The target is a lipocalin-like domain-containing protein from Phycisphaerae.

Target sequence: MKNTTISLLVPTLVFAILGGCQSGPGSTRHDHAAHADDANAARQLEQVKAMAGTWYLADAEDGDAPTAIYRVVANETAVEERLFPGQAKEMITMYFIDEGRLTLTHFCALGNQPTMGAVDGEPDEINFGFIGITDLASPTSQHMHEHTLEFHDDPDRVDSTWILWNDGAEAERRLFPLERRMVMTD

Starting minibinder sequence: MDEELSKKLNELVDEASKKSEYAFGYLVFMGPIENVRSIKRGLKTLIDKDLNVNPDDLSEEEAIEKLKAILEFIKSGASEEEFKKFIRKLFGQ

Here is the predicted structure of the unmutated complex.
């Protein structure tokens, strides 16, 4: 006896063509990352604004000079940091939002001006990565390349780290464990 | 610490930091020298972590002497390699 398995013609070809080629999500993409970045940038700027005041090294004794002063400026759109205030090597960093990103420009004792931007990270820290620089003598010349602010549970405790590059690589890393203190007017 | 000594040490740091790119790299993060603690903190940034030395164990006089010796050595135009050798020798390595 012959077994004849009659294969039905492929009506499945018709269904495969219809079902597999349609896409809905590609036509309605929203940039949630850009929206999250805007809200995150505003939150991060508020964290830096909250640093307004006079900061000492955590182990500073009475009568020691402050290490940094933060001020809210420019109609609350920016924060000024003065590192080593009143000293010949005083350096100024401006924190502001540019195109939905918390951004800094650092006016360095090296005579150059690196610009850095915050990257996504944990709520208790802000990491600033390199964007560009002005007044760099050559691409391999010394400059500050990265910066980090680490926020403690105590709002009067923040760790500030600066990373110096030379020859296109990290050459030095300096942690400033900062403590905000009242400046008494005697 | 004597205010005149602090002024002299800060001037020496500034002068030494101008001698080379490596000297600036080590010294740019040295805050104002105000007391023995700031000197010892500065020494910690200048000493290779591989050395078995803790500047906190130095007397005030030793800490001042070590920092001055390092800064004068840099100011003399030492290379980074010579500087690293000097640090090792200065701390008995």
């Amino acid at each position: 006896m012959k077994n004849t398995t009659i294969s039905l013609l492929v009506p499945t070809l018709v269904f495969a063509i219809l079902g597999g080629c349609q896409s809905g999500p590609g036509s309605t993409r929203h940039d949630h990352a850009a929206h999250a970045d805007d809200a995150n940038a505003a939150r991060q700027l508020e964290q830096v604004k909250a640093m307004a005041g006079t900061w000492y090294l955590a182990d500073a004794e009475d009568g020691d000079a402050p290490t940094a002063i933060y001020r809210v400026v420019a109609n609350e759109t920016a924060v000024e940091e003065r590192l080593f205030p009143g000293q010949a090597k005083e350096m100024i960093t401006m924190y502001f939002i540019d195109e939905g990103r918390l951004t800094l420009t650092h006016f360095c004792a090296l005579g150059n001006q690196p610009t850095m931007g915050a990257v996504d990270g944990e709520p208790d820290e802000i990491n600033f990565g390199f964007i560009g620089i002005t007044d760099l003598a050559s691409p391999t010349s010394q400059h500050m390349h990265e910066h980090t602010l680490e926020f403690h549970d105590d709002p009067d405790r923040v760790d500030s780290t600066w990373i110096l590059w030379n020859d296109g690589a990290e050459a030095e890393r300096r942690l400033f464990p900062l403590e905000r203190r009242m400046v008494m007017t005697d | 610490m004597d205010e005149e000594l602090s002024k002299k040490l800060n001037e020496l740091v500034d002068e030494a930091s101008k001698k080379s790119e490596y000297a600036f790299g080590y010294l740019v993060f040295m805050g104002p020298i105000e007391n023995v603690r700031s000197i010892k903190r500065g020494l910690k940034t200048l000493i290779d972590k591989d050395l078995n030395v803790n500047p906190d164990d130095l007397s005030e006089e030793e800490a001042i002497e070590k920092l001055k010796a390092i800064l004068e050595f840099i100011k003399s135009g030492a290379s980074e390699e010579e500087f690293k050798k000097f640090i090792r020798k200065l701390f008995g390595q």

All structures and changes in binding described here are computed predictions, not laboratory measurements.

The predicted interaction between the target and the binder variant p.Gly25His/p.Met30Ile suffers. In the starting design, Gly25 of helix 2 grazes target Gln142, Leu164 and Glu172, and the backbone of loop residue Met30 hydrogen-bonds to target Lys89. The candidate cannot be placed reliably on the target, so no new contacts explain the loss. The starting design remains the parent.

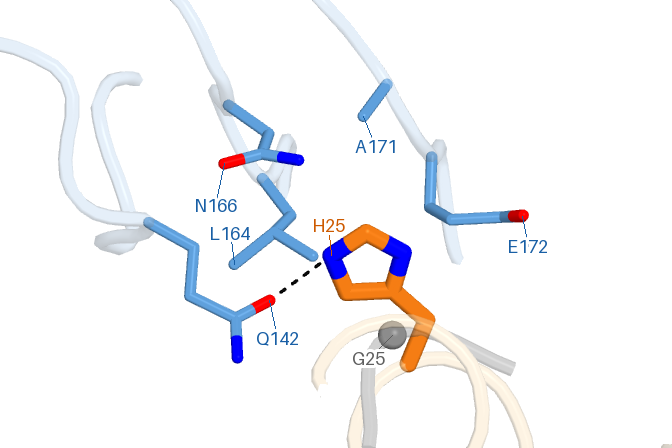
Close-up of p.Gly25His, with the old residue in gray, the new side chain in orange and target residues, including Gln142, Leu164 and Glu172, in blue. Dashes in these pictures mark polar contacts in a single prediction; a bond that most other predictions lack is treated as absent in the text.

With p.Arg37Lys, predicted binding improves. Arg37, in helix 3, forms salt bridges with Glu61 and Asp64 of an acidic target loop. Lysine keeps the Glu61 bridge, loses the other, and packs against target Asp59 while hydrogen-bonding to its backbone, suggesting that the shorter cation fits this loop better. Binder Asn35 also gains a hydrogen bond to Glu61, and binder Tyr26 meets target Glu172. This candidate becomes the parent.

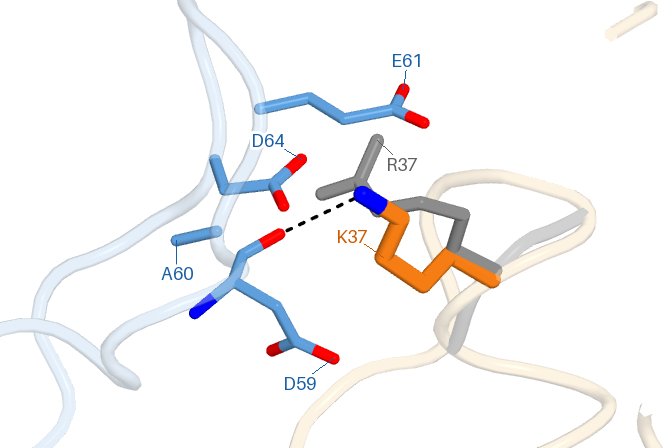
Substitution p.Arg37Lys with target Asp59, Glu61 and Asp64.

Judged against the parent, p.Asp2Ser/p.Phe24Lys confers improved predicted binding. Loop position 2 makes no lasting target contact in either form. In helix 2, Phe24 rests against target Ala109 and Leu110, whereas lysine retains only Leu110, perhaps leaving its charged tip in solvent. Binder Val28 trades target Met91 for Leu110, and hydrogen bonds appear from the binder's Tyr22 backbone and Thr45 to target Gln142 and Arg174, respectively. Both substitutions are carried forward, their separate contributions unknown.

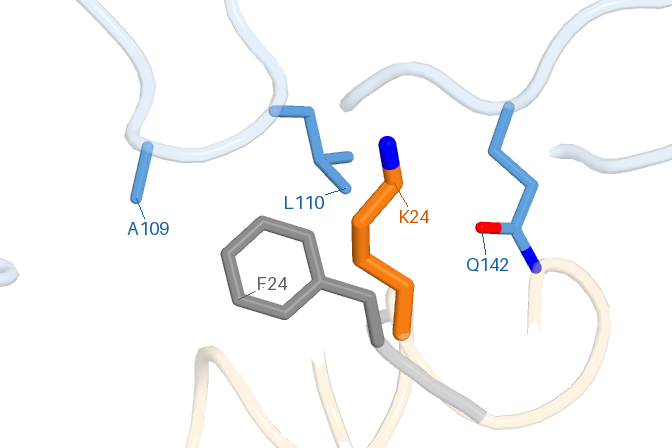
Substitution p.Phe24Lys with target Ala109, Leu110 and Gln142.

In comparison to the parent, the binder carrying p.Lys37Arg/p.Gln93Asn shows a loss of predicted affinity. Arginine keeps the bonds to target Glu61 and the Asp59 backbone, but packing against Asp59 disappears, as does the bond from binder Asn35 to Glu61. The binder's terminal residue 93 has no stable contact, making arginine the likelier cause. Neither substitution is kept.

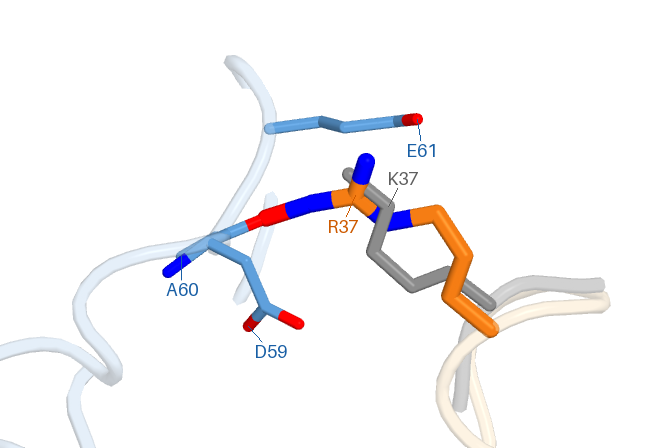
Substitution p.Lys37Arg with target Asp59, Ala60 and Glu61.

The modelled interaction between the target and the p.Thr45Ile variant benefits. Thr45, in helix 3, both touches and hydrogen-bonds to Arg174 on a target strand. Isoleucine gives up the bond but preserves the packing, and may better suit the aliphatic part of the arginine. Binder Val28 also regains target Met91. The substitution joins the parent.

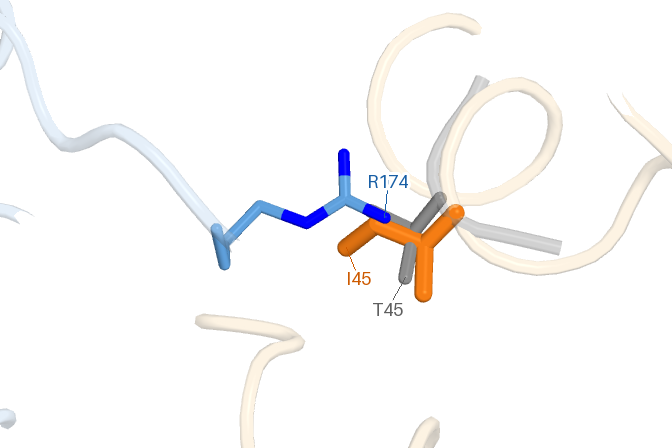
Substitution p.Thr45Ile with target Arg174.

With p.Arg41Ala, predicted binding suffers. Arg41, in helix 3, lies against target Leu57 and forms a salt bridge with target Asp59. Alanine has neither the reach nor the charge to do so, which probably accounts for the loss. Arg41 is retained.

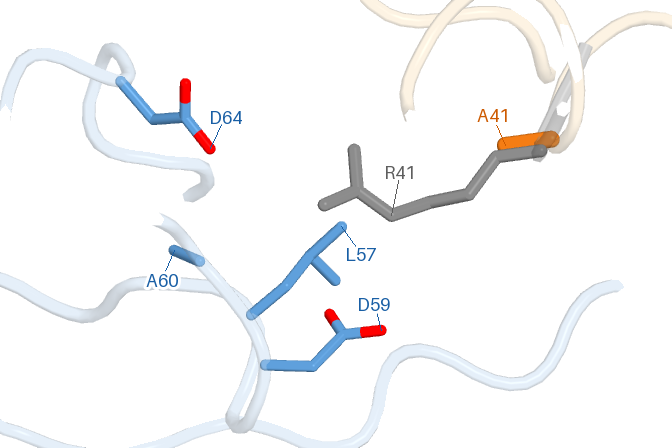
Substitution p.Arg41Ala with target Leu57 and Asp59.

Judged against the parent, p.Ile45Tyr confers diminished predicted binding. Tyrosine still contacts target Arg174 and restores a hydrogen bond to it, while the backbone of binder Glu21 loses its bond to target Gln142. Since threonine and tyrosine both bond to Arg174 yet fare worse than isoleucine, compact nonpolar packing seems more valuable here. Ile45 stays.

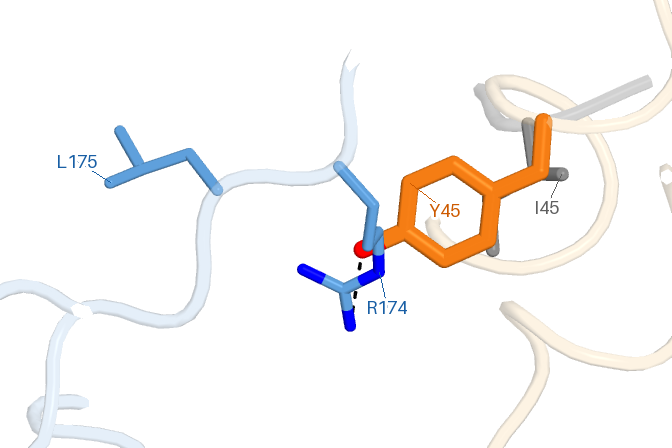
Substitution p.Ile45Tyr with target Arg174 and Leu175.

Compared with the parent, the binder carrying p.Phe29Tyr/p.Lys37Tyr shows a large loss of predicted affinity. Phe29, in helix 2, sits against target strand residues Met144, Leu164, Glu172, Arg174 and Phe176. Tyr29 leaves Leu164 and Glu172, reaches target Leu83, Met91, Cys108 and Trp162, and hydrogen-bonds to target His106. Tyr37 touches target Glu61 without lysine's salt bridge or backbone bond, and binder Met30 loses its bond to target Lys89. Burying a hydroxyl, removing the charge or both could be responsible. The candidate is discarded.

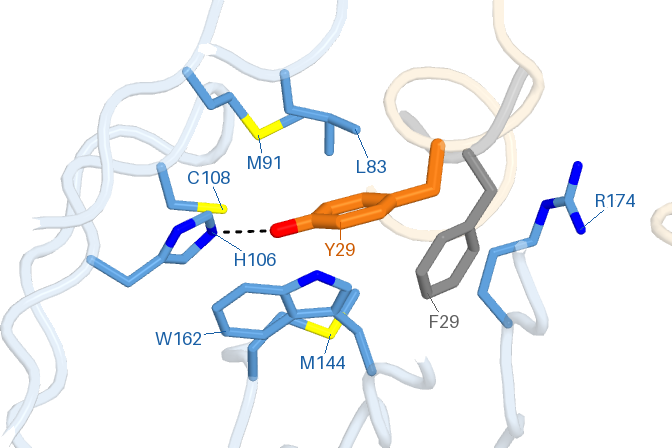
Substitution p.Phe29Tyr with target Met91, His106, Met144 and Trp162.

The predicted interaction between the target and the p.Lys24Arg variant is essentially unaffected. Both long cations lie against target Leu110 and appear interchangeable there, although the backbone bond from binder Glu21 to target Gln142 is lost. The parent keeps Lys24.

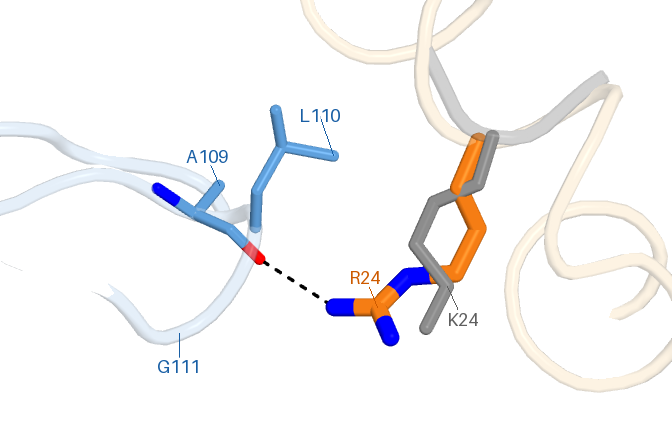
Substitution p.Lys24Arg with target Ala109, Leu110 and Gly111.

With p.Leu27Gln, computed binding suffers. This helix 2 position hydrogen-bonds to target Lys89 through its backbone in both forms, so the contacts do not explain the result. Leu27 is retained.

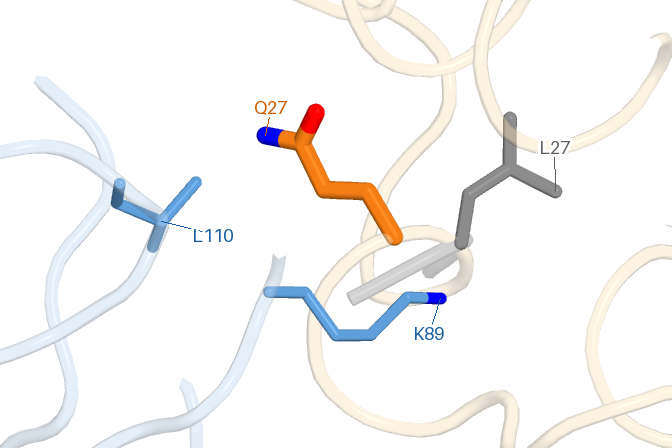
Substitution p.Leu27Gln with target Lys89 and Leu110.

Judged against the parent, p.Phe29Thr/p.Lys37Asn confers no appreciable change in predicted binding. Thr29 replaces the ring's broad packing with contact and a hydrogen bond to target Arg174 alone, while Asn37 hydrogen-bonds to target Glu61 in place of the salt bridge. New packing of binder Tyr26 against target Leu164 may compensate in part, but the contacts do not readily explain such tolerance. The parent is unchanged.

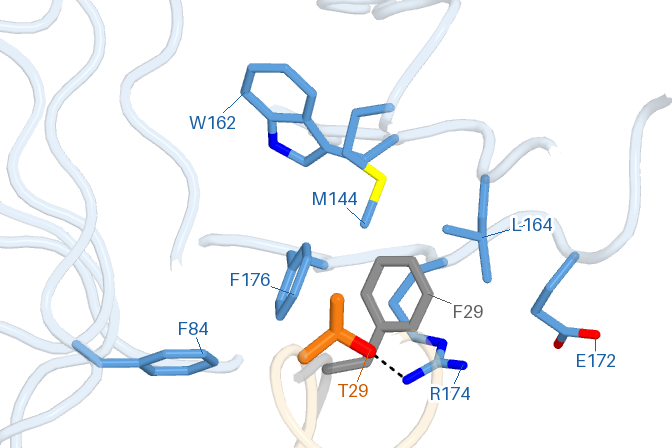
Substitution p.Phe29Thr with target Met144, Leu164, Arg174 and Phe176.

In comparison to the parent, the binder carrying p.Gly25Ser shows about the same expected affinity. Serine exchanges glycine's backbone bond to target Gln142 for packing against target Leu164, and binder Glu21 gains a hydrogen bond to Gln142. A small side chain apparently fits, but Gly25 stays.

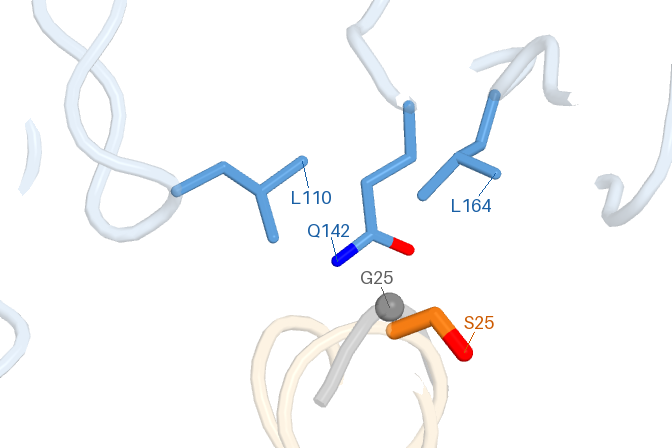
Substitution p.Gly25Ser with target Leu110, Gln142 and Leu164.

The modelled interaction between the target and the p.Met30Gly/p.Gly31Met variant suffers greatly. In the loop after helix 2, position 30 keeps its backbone bond to target Lys89. Gly31 only brushes target Phe84, whereas Met31 lodges against target Leu57, Thr67, Phe84 and Phe176. Binder Glu21 loses its backbone bond to target Gln142. Moving the glycine may distort the loop enough to outweigh the added packing. Neither substitution is kept.

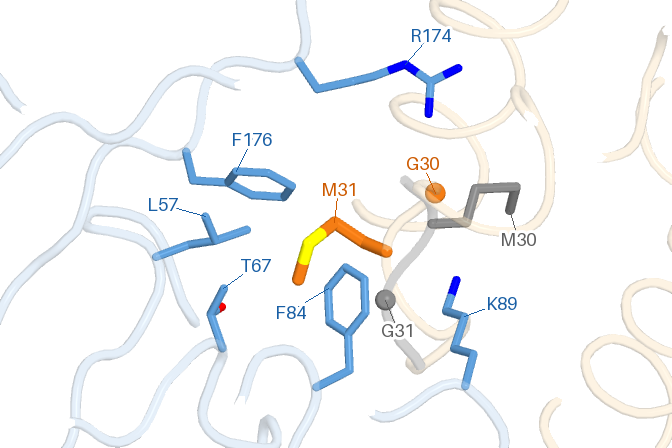
Substitutions p.Met30Gly and p.Gly31Met with target Leu57, Phe84, Lys89 and Phe176.

With p.Phe29Leu/p.Asn35Glu, predicted binding is essentially unaffected. Leu29 retains target Met144, Glu172 and Arg174 but leaves Leu164 and Phe176. Loop residue Asn35 hydrogen-bonds to target Glu61 and Asp64, whereas glutamate brings a like charge near Asp64. The backbones of binder residues 27 and 30 release target Lys89, while those of 29 and 30 bond to Arg174, so gains and losses may cancel. The parent stands.

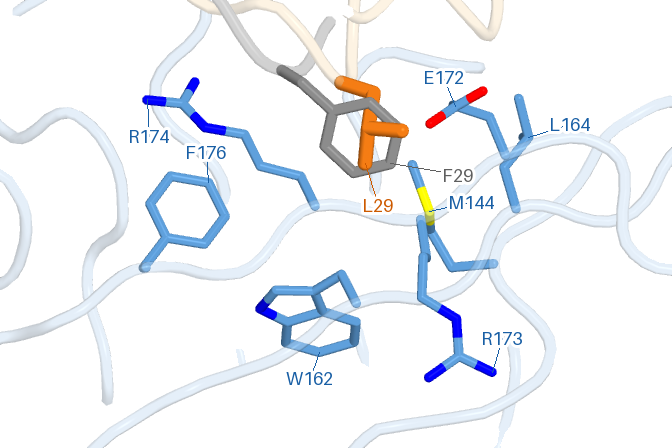
Substitution p.Phe29Leu with target Met144, Glu172, Arg173 and Arg174.

Judged against the parent, p.Gly31Tyr confers diminished predicted binding. Unlike glycine, tyrosine contacts target Leu57, Arg174 and Phe176 and hydrogen-bonds to the backbone of target Leu175. However, the binder shifts, losing its Glu21 backbone bond to target Gln142 and its Val28 contact with target Met91. Bulk here seems to add contacts at the expense of overall fit. Gly31 is retained.

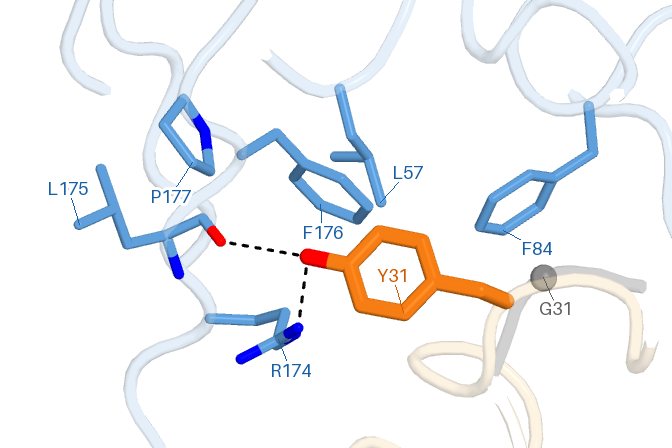
Substitution p.Gly31Tyr with target Leu57, Arg174, Leu175 and Phe176.

Compared with the parent, the binder carrying p.Met30Ile/p.Glu34Gln shows a gain in predicted affinity. Ile30 preserves the backbone bond to target Lys89. Loop residue Gln34 keeps glutamate's packing against target Asp64 and Ala65 and its bond to the Ala65 backbone, without placing a negative charge beside Asp64. Relief of repulsion is a plausible cause, though neither substitution is tested alone. The gain comes despite loss of the binder's Glu21 backbone bond to target Gln142 and Val28 contact with target Met91. Both substitutions are carried forward, and the tolerance of Ile30 hints that His25 was the liability in the first candidate.

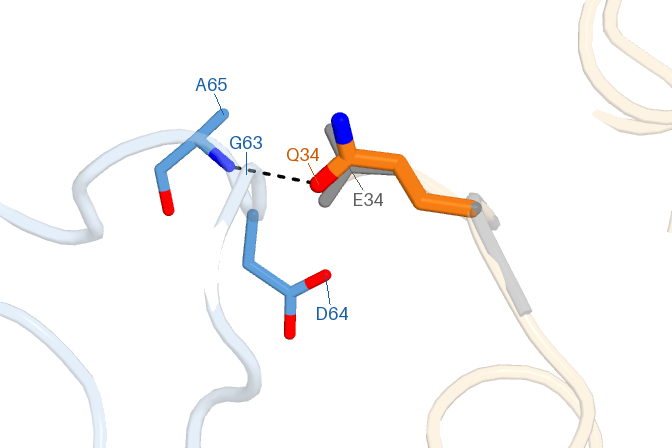
Substitution p.Glu34Gln with target Gly63, Asp64 and Ala65.

The computed interaction between the target and the p.Phe91Leu variant is essentially unaffected. Neither side chain at this helix 5 position makes a lasting target contact. Binder Lys49 comes near the like-charged target Arg174 without evident cost. Phe91 stays.

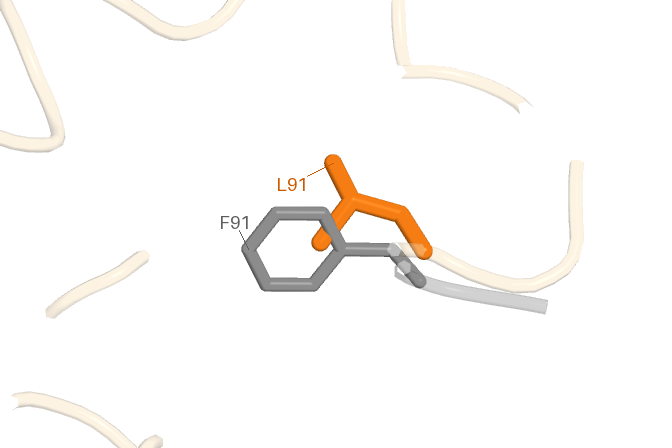
Substitution p.Phe91Leu, with no target residue near enough to be drawn.

With p.Gln34Glu/p.Lys37Arg, predicted binding suffers greatly. Glu34 returns a negative charge beside target Asp64. Arg37 forms salt bridges with target Glu61 and Asp64 but abandons Asp59, and binder Asn35 loses its bond to Glu61. The two effects are not separated, but the result agrees with the earlier candidates at both positions. Neither reversion is kept.

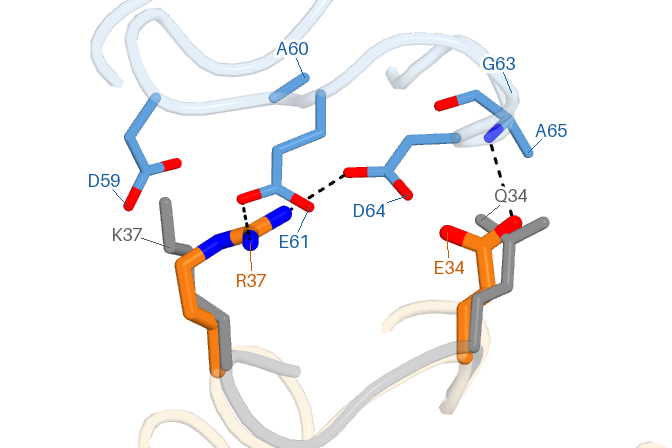
Substitutions p.Gln34Glu and p.Lys37Arg with target Asp59, Glu61, Asp64 and Ala65.

The best design overall carries p.Asp2Ser, p.Phe24Lys, p.Met30Ile, p.Glu34Gln, p.Arg37Lys and p.Thr45Ile. Its interface is modelled with confidence, and its predicted binding is far better than that of the starting design.

Final sequence: MSEELSKKLNELVDEASKKSEYAKGYLVFIGPIQNVKSIKRGLKILIDKDLNVNPDDLSEEEAIEKLKAILEFIKSGASEEEFKKFIRKLFGQ

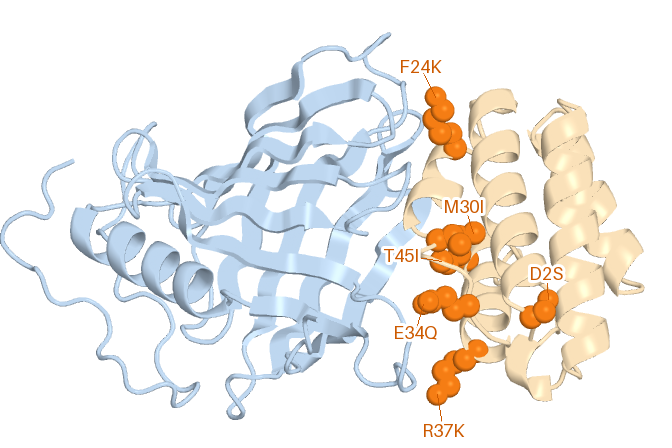
The final complex, with the target in pale blue, the binder in pale orange and side chains that differ from the start as orange spheres.

The predictions favor a binder that complements the target's acidic loop of Asp59, Glu61 and Asp64. This means lysine in preference to arginine at binder position 37, arginine at 41, and probably neutral glutamine at 34, which is favored together with Ile30. Against target Arg174, they favor isoleucine at 45 over threonine or tyrosine. Beside target Leu110, either lysine or arginine serves at 24.

Binder Phe29 packs broadly across the target's strands, although leucine and threonine are each tolerated alongside a second substitution. Backbone hydrogen bonds complete the modelled interface, from binder residues 22 and 25 to target Gln142 and from 27 and 30 to target Lys89. In this stretch the predictions favor a small residue at 25, leucine at 27 and glycine at 31. They disfavor bulk at 31, truncation of Arg41, paired tyrosines at 29 and 37, and Glu34 combined with Arg37, even where such changes create new contacts.